Mutating a helical minibinder against the endoribonuclease YbeY

A tryptophan in a long loop marks the binding site on this target, the endoribonuclease YbeY from Jonquetella anthropi. Beside the loop lie several strands and a short helix. The starting design was a 70-residue minibinder with two helices. Every structure and every effect on binding described here came from computation, not experiment.

Target sequence: MKVSLAWEKSEAGGLLEEWLASHQGDLSCVLEELYRENFPESSGWDELEISLQFLDEEAMAALNGQYRGENRPTDVLSFPLWENDGHLELPPAGGVLPLGDLVFCRPVLDANAAAAGTSVQSELALLLAHGALHLIAWDHDTEERRAAMWAVQERYRQRILERAGACVKEG

Starting binder sequence: MDIFDLLDSERVSRIVLAIRLRKIERLMQYIERVAENKDSDDAEERVEFAEKTLERFIKDALAKLREFLQ

Modelled complex:
Amino acid sequence: MKVSLAWEKSEAGGLLEEWLASHQGDLSCVLEELYRENFPESSGWDELEISLQFLDEEAMAALNGQYRGENRPTDVLSFPLWENDGHLELPPAGGVLPLGDLVFCRPVLDANAAAAGTSVQSELALLLAHGALHLIAWDHDTEERRAAMWAVQERYRQRILERAGACVKEG
Amino acid sequence: MDIFDLLDSERVSRIVLAIRLRKIERLMQYIERVAENKDSDDAEERVEFAEKTLERFIKDALAKLREFLQ
Repeated sequence: MKVSLAWEKSEAGGLLEEWLASHQGDLSCVLEELYRENFPESSGWDELEISLQFLDEEAMAALNGQYRGENRPTDVLSFPLWENDGHLELPPAGGVLPLGDLVFCRPVLDANAAAAGTSVQSELALLLAHGALHLIAWDHDTEERRAAMWAVQERYRQRILERAGACVKEG
Repeated sequence: MDIFDLLDSERVSRIVLAIRLRKIERLMQYIERVAENKDSDDAEERVEFAEKTLERFIKDALAKLREFLQ
């Protein structure tokens, strides 16, 4: 099973879009590992497809208000195709399975990276792993689910940075 | 207020609708890919499953559009 990433070019993502393009193969490899370990049904498909988008703060606040009832921007929103009432409802296996869209807000990622003392690429790596889990109907609405999600997304953030960020710039 | 509120509302409506339309587009692409690769015994079942999901998304998109168009 392979993972493919697709996104529409925009100005909202800035340098993160270039980073994604430069490391698409490495990111795909790590996400394949994530799904192999956390989405055993995935073996029935040849390819899983994830679509990425970047929005500015105003657009993200609008979406966050519509979907989560919070009229402010957030770092990422996930729009899984096969989730229904909190459950993953997949078609019969075979071929390419589109999983859905992940929508990011770069200014929020910038702020989070600054607050955590990390790079914005590290924040995007975290949110890619986080979003990948949401696309298969993982959720963090309980303490147990939040702890499980956090452990997985942090492990895969590190794997992303090791492969895609092996040339992480100092300073 | 009305001019700025209207412009902001239209942009928000377009963004919210665009995400719904994107989901519809992805399902249509999935159905098209399945139809092109009819070697699977499950091809008809895959299409039927995706069509049910697509119908739900179309209903949601139409409901949201009706909200915006008044």

The binder's first helix ran from the target's helix around L63, across the strands, to the tryptophan, W82. Its second helix lay mainly against the loop. Each candidate added one mutation to the incumbent, the best design so far, and was compared with it.

The first candidate, Y30F, left predicted affinity about the same. The binder's tyrosine had rested against the target's W82, P91 and P98, and phenylalanine kept those contacts while also reaching W45. The ring therefore seemed to matter more than its hydroxyl. The starting design remained the incumbent.

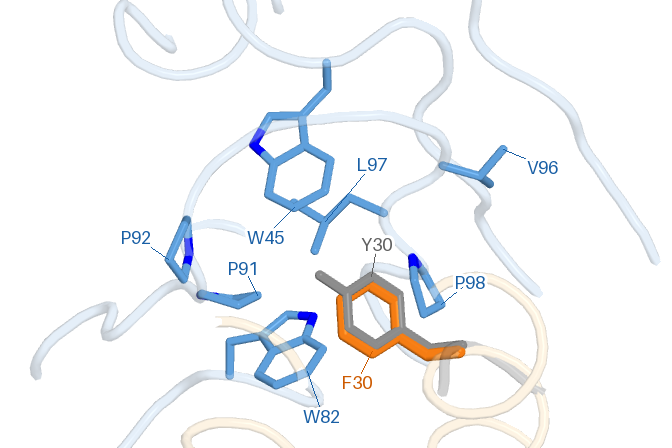
Y30F near the target's W45, W82, P91 and P98, with the old side chain in gray, the new one in orange and target residues in blue. Only one of the repeated predictions is pictured each time, with dashes for its possible hydrogen bonds; the text follows the consensus of the predictions, so the two can differ.

With I19F, computed binding held steady. Like isoleucine, the larger ring touched the target's L63 and F79, and it extended to V103. Elsewhere, the binder's R11 lost its salt bridge to target D56, and its R20 lost a hydrogen bond to target Y67, perhaps offsetting the added contact. The mutation was not kept.

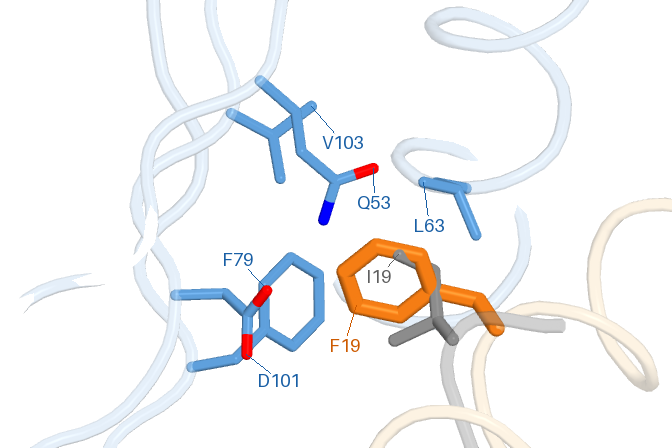
I19F with the target's Q53, L63, F79, D101 and V103.

D8L had no clear predicted effect. The binder's aspartate had sat near the like-charged E58 of the target. Leucine removed that pairing but made no lasting contact itself, suggesting that the repulsion had cost little. The incumbent stood.

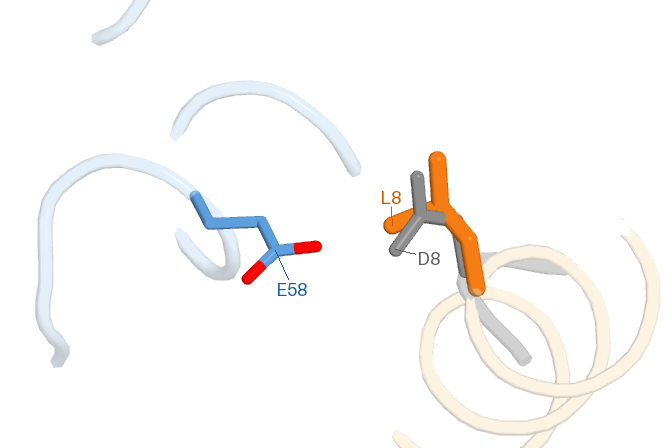
D8L beside the target's E58.

K23M was predicted to improve binding. In the binder's first helix, lysine had only grazed the target's F79, P80 and L81, whereas methionine settled against F79 and L81. A flexible, uncharged side chain probably suited this hydrophobic patch better than a charged one. Among the shifts elsewhere, the binder's F68 met target Q66 and its K64 lost a hydrogen bond to that residue. This candidate became the incumbent.

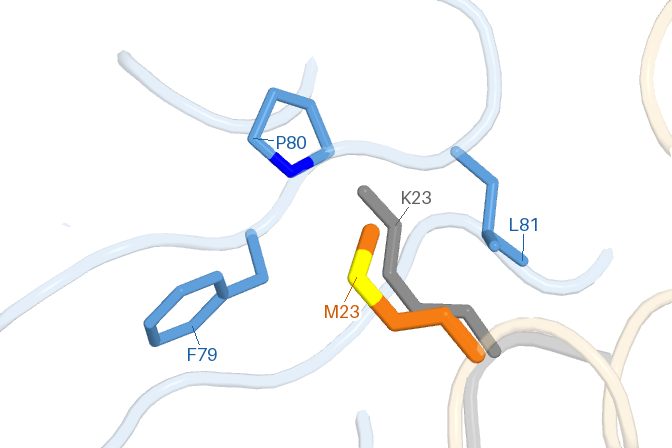
K23M with the target's F79, P80 and L81.

Predicted affinity barely moved with V12R. The binder's valine had touched A62 on the target's helix, and arginine did the same without finding a partner for its charge. It was set aside.

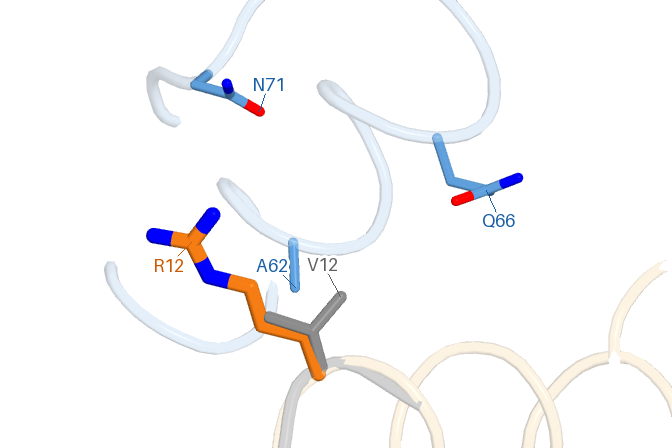
V12R near the target's A62, Q66 and N71.

For L27E, computed binding went down sharply. The binder's leucine had nestled against the target's L81 and W82. With glutamate, the complex could not be modelled reliably, so there were no new contacts to interpret. The likely cause was the cost of burying a negative charge against hydrophobic side chains. Leucine was retained.

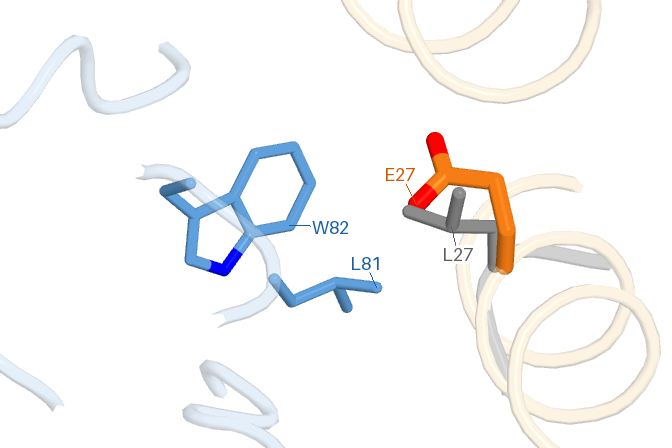
L27E at the target's L81 and W82.

I15V made little difference to predicted binding. The binder's isoleucine had touched A59, A62 and L63 on the target's helix. Valine, one carbon smaller, gave up A62 but held the others, which was apparently enough. The incumbent was unchanged.

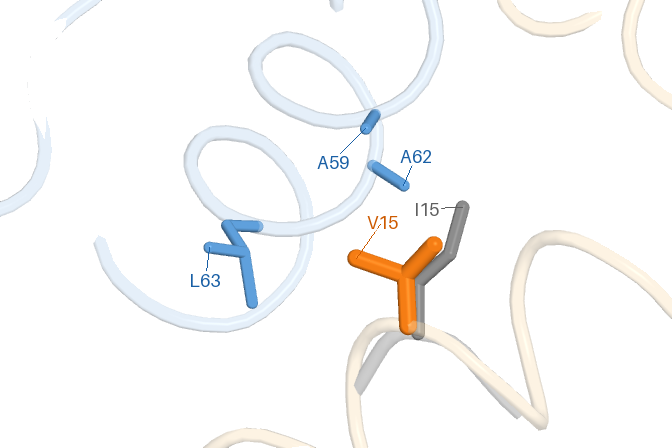
I15V against the target's A59, A62 and L63.

The predicted effect of L7M was neutral. Leucine, near the binder's N terminus, had made no consistent contact, while methionine reached the target's E58 and A62. The binder's F68 meanwhile lost touch with target Q66. Extra contact at this edge brought no evident net gain, and the mutation was dropped.

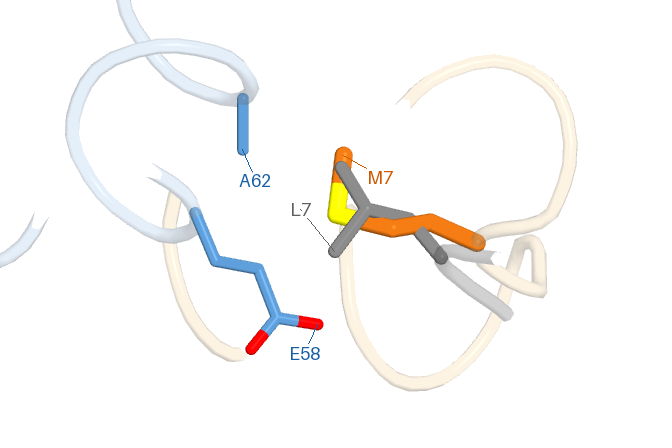
L7M with the target's E58 and A62.

Predicted affinity fell with I15L. Leucine kept the target's A59 but lost A62 and L63, and a new contact between binder R26 and target L81 did not compensate. Isoleucine and the tolerated valine both branch at the beta carbon, whereas leucine branches one carbon farther out. That shape may have kept it from L63, which both other residues reached. Isoleucine stayed.

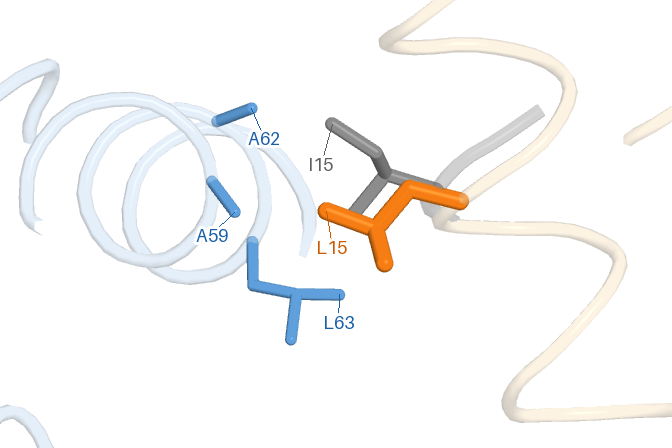
I15L against the target's A59, A62 and L63.

F49H left computed binding roughly level. From the binder's second helix, phenylalanine had lain against the target's W82 and the loop stretch from E89 to P92. Histidine lost P92 but kept the rest and hydrogen-bonded to the backbone of E89 and L90. Polar bonds may have made up for a less hydrophobic ring, but the incumbent was not displaced.

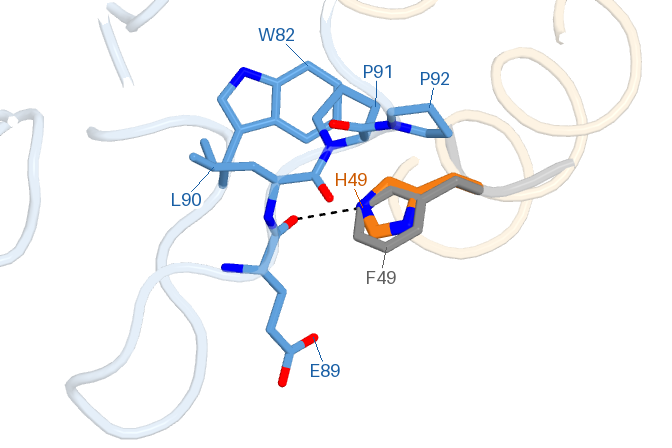
F49H with the target's W82, E89, L90, P91 and P92.

R20H was predicted neither to boost nor to diminish binding. Both arginine and histidine leaned on the target's Y67 and formed a hydrogen bond with it, so the interaction did not appear to need arginine's length or charge. The binder kept R20.

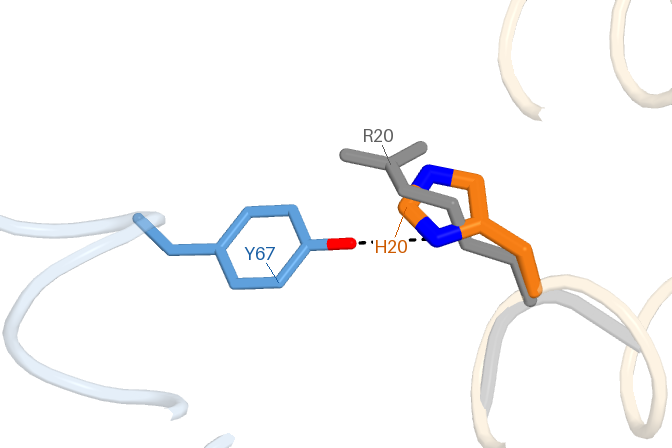
R20H beside the target's Y67.

With R33E, predicted affinity was essentially unchanged. The binder's arginine had formed a salt bridge with the target's E49 and touched V96, and glutamate did neither. The binder's R26, however, gave up its hydrogen bond to target S51, paired with E49 and touched P98, which may have cushioned the charge reversal. Binder R20 also lost target Y67. The mutation was not adopted.

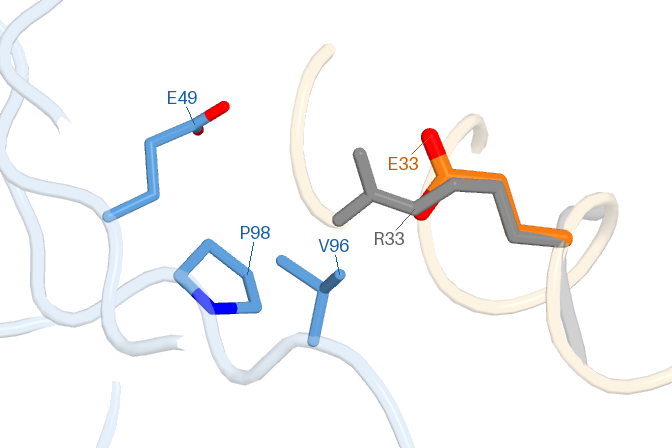
R33E near the target's E49, V96 and P98.

V12A had a negligible predicted effect. Alanine only brushed the target's A62, where valine had made firmer contact, and binder F68 slipped away from target Q66. Since a larger and a smaller side chain had both been tolerated, binder position 12 seemed to contribute little. Valine remained.

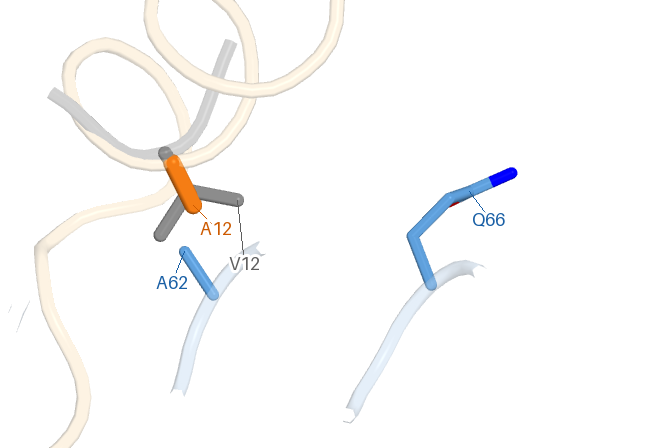
V12A with the target's A62 and Q66.

Computed binding went neither up nor down appreciably with R46K. The binder's arginine had touched the target's P92 and hydrogen-bonded to the backbone of G94. Lysine did both and added a bond to the backbone of A93. Either long, positive side chain appeared to serve this turn of the loop, and the incumbent still carried K23M alone.

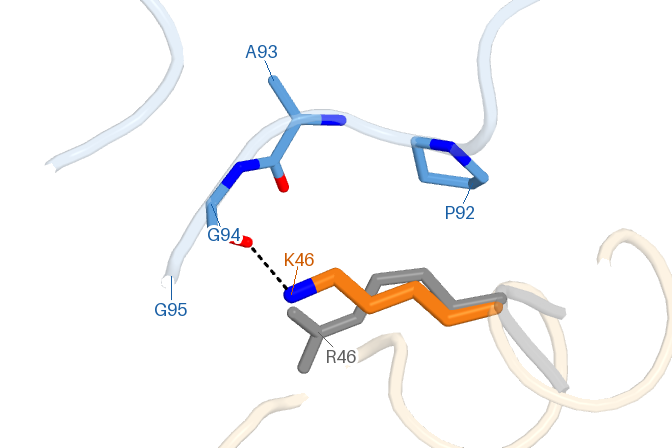
R46K at the target's P92, A93, G94 and G95.

I19Q was predicted to boost binding. The binder's isoleucine had touched the target's L63, Y67 and F79. Glutamine kept only F79 of these, but formed hydrogen bonds with Q53 and D101 on the target's strands. Its amide probably satisfied polar groups that neither isoleucine nor phenylalanine could pair with. Elsewhere, binder M23 gained contact with target D101 and binder K64 regained its bond to target Q66, while binder R22 lost a salt bridge to target E8. This candidate became the incumbent.

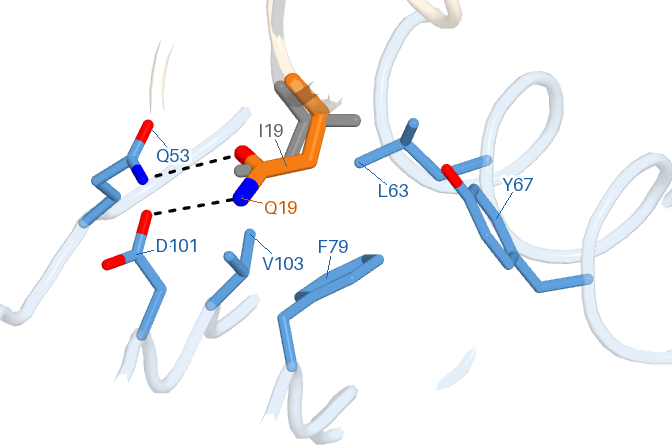
I19Q with the target's Q53, L63, Y67, F79, D101 and V103.

The best design overall was thus I19Q/K23M. Its predicted binding was far better than that of the starting design, and its interface was modelled with confidence.

Final binder sequence: MDIFDLLDSERVSRIVLAQRLRMIERLMQYIERVAENKDSDDAEERVEFAEKTLERFIKDALAKLREFLQ

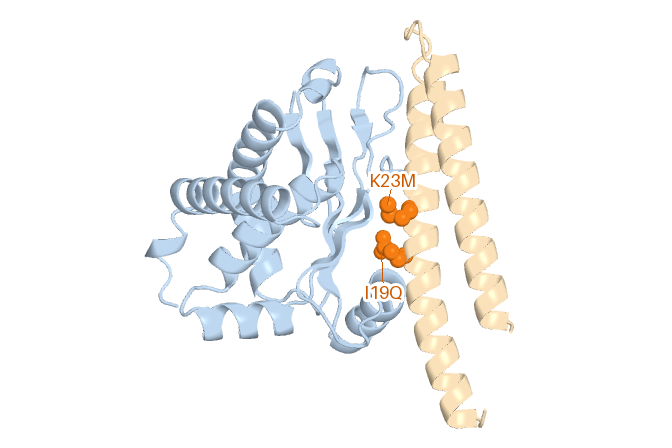
The final complex, with the target in pale blue, the binder in pale orange and the I19Q/K23M side chains as orange spheres.

For this target, the predictions favored uncharged, hydrophobic side chains over F79, L81 and W82, with methionine at binder position 23 and leucine at 27. One helical turn before M23, they favored glutamine at 19, within hydrogen-bonding reach of the target's Q53 and D101. Against the target's helix, binder position 15 did best with a beta-branched residue, isoleucine or valine.

Rings at binder positions 30 and 49 flanked the target's W82 and nearby prolines, with tyrosine or phenylalanine accepted at 30 and phenylalanine or histidine at 49. The binder's R26 formed a salt bridge with target D101, although its importance was never tested. Binder positions 7, 8, 12, 20, 33 and 46 tolerated the substitutions tried without a predicted gain. The predictions argued against lysine at binder position 23, leucine at 15 and, most strongly, glutamate at 27, where it would face the target's L81 and W82.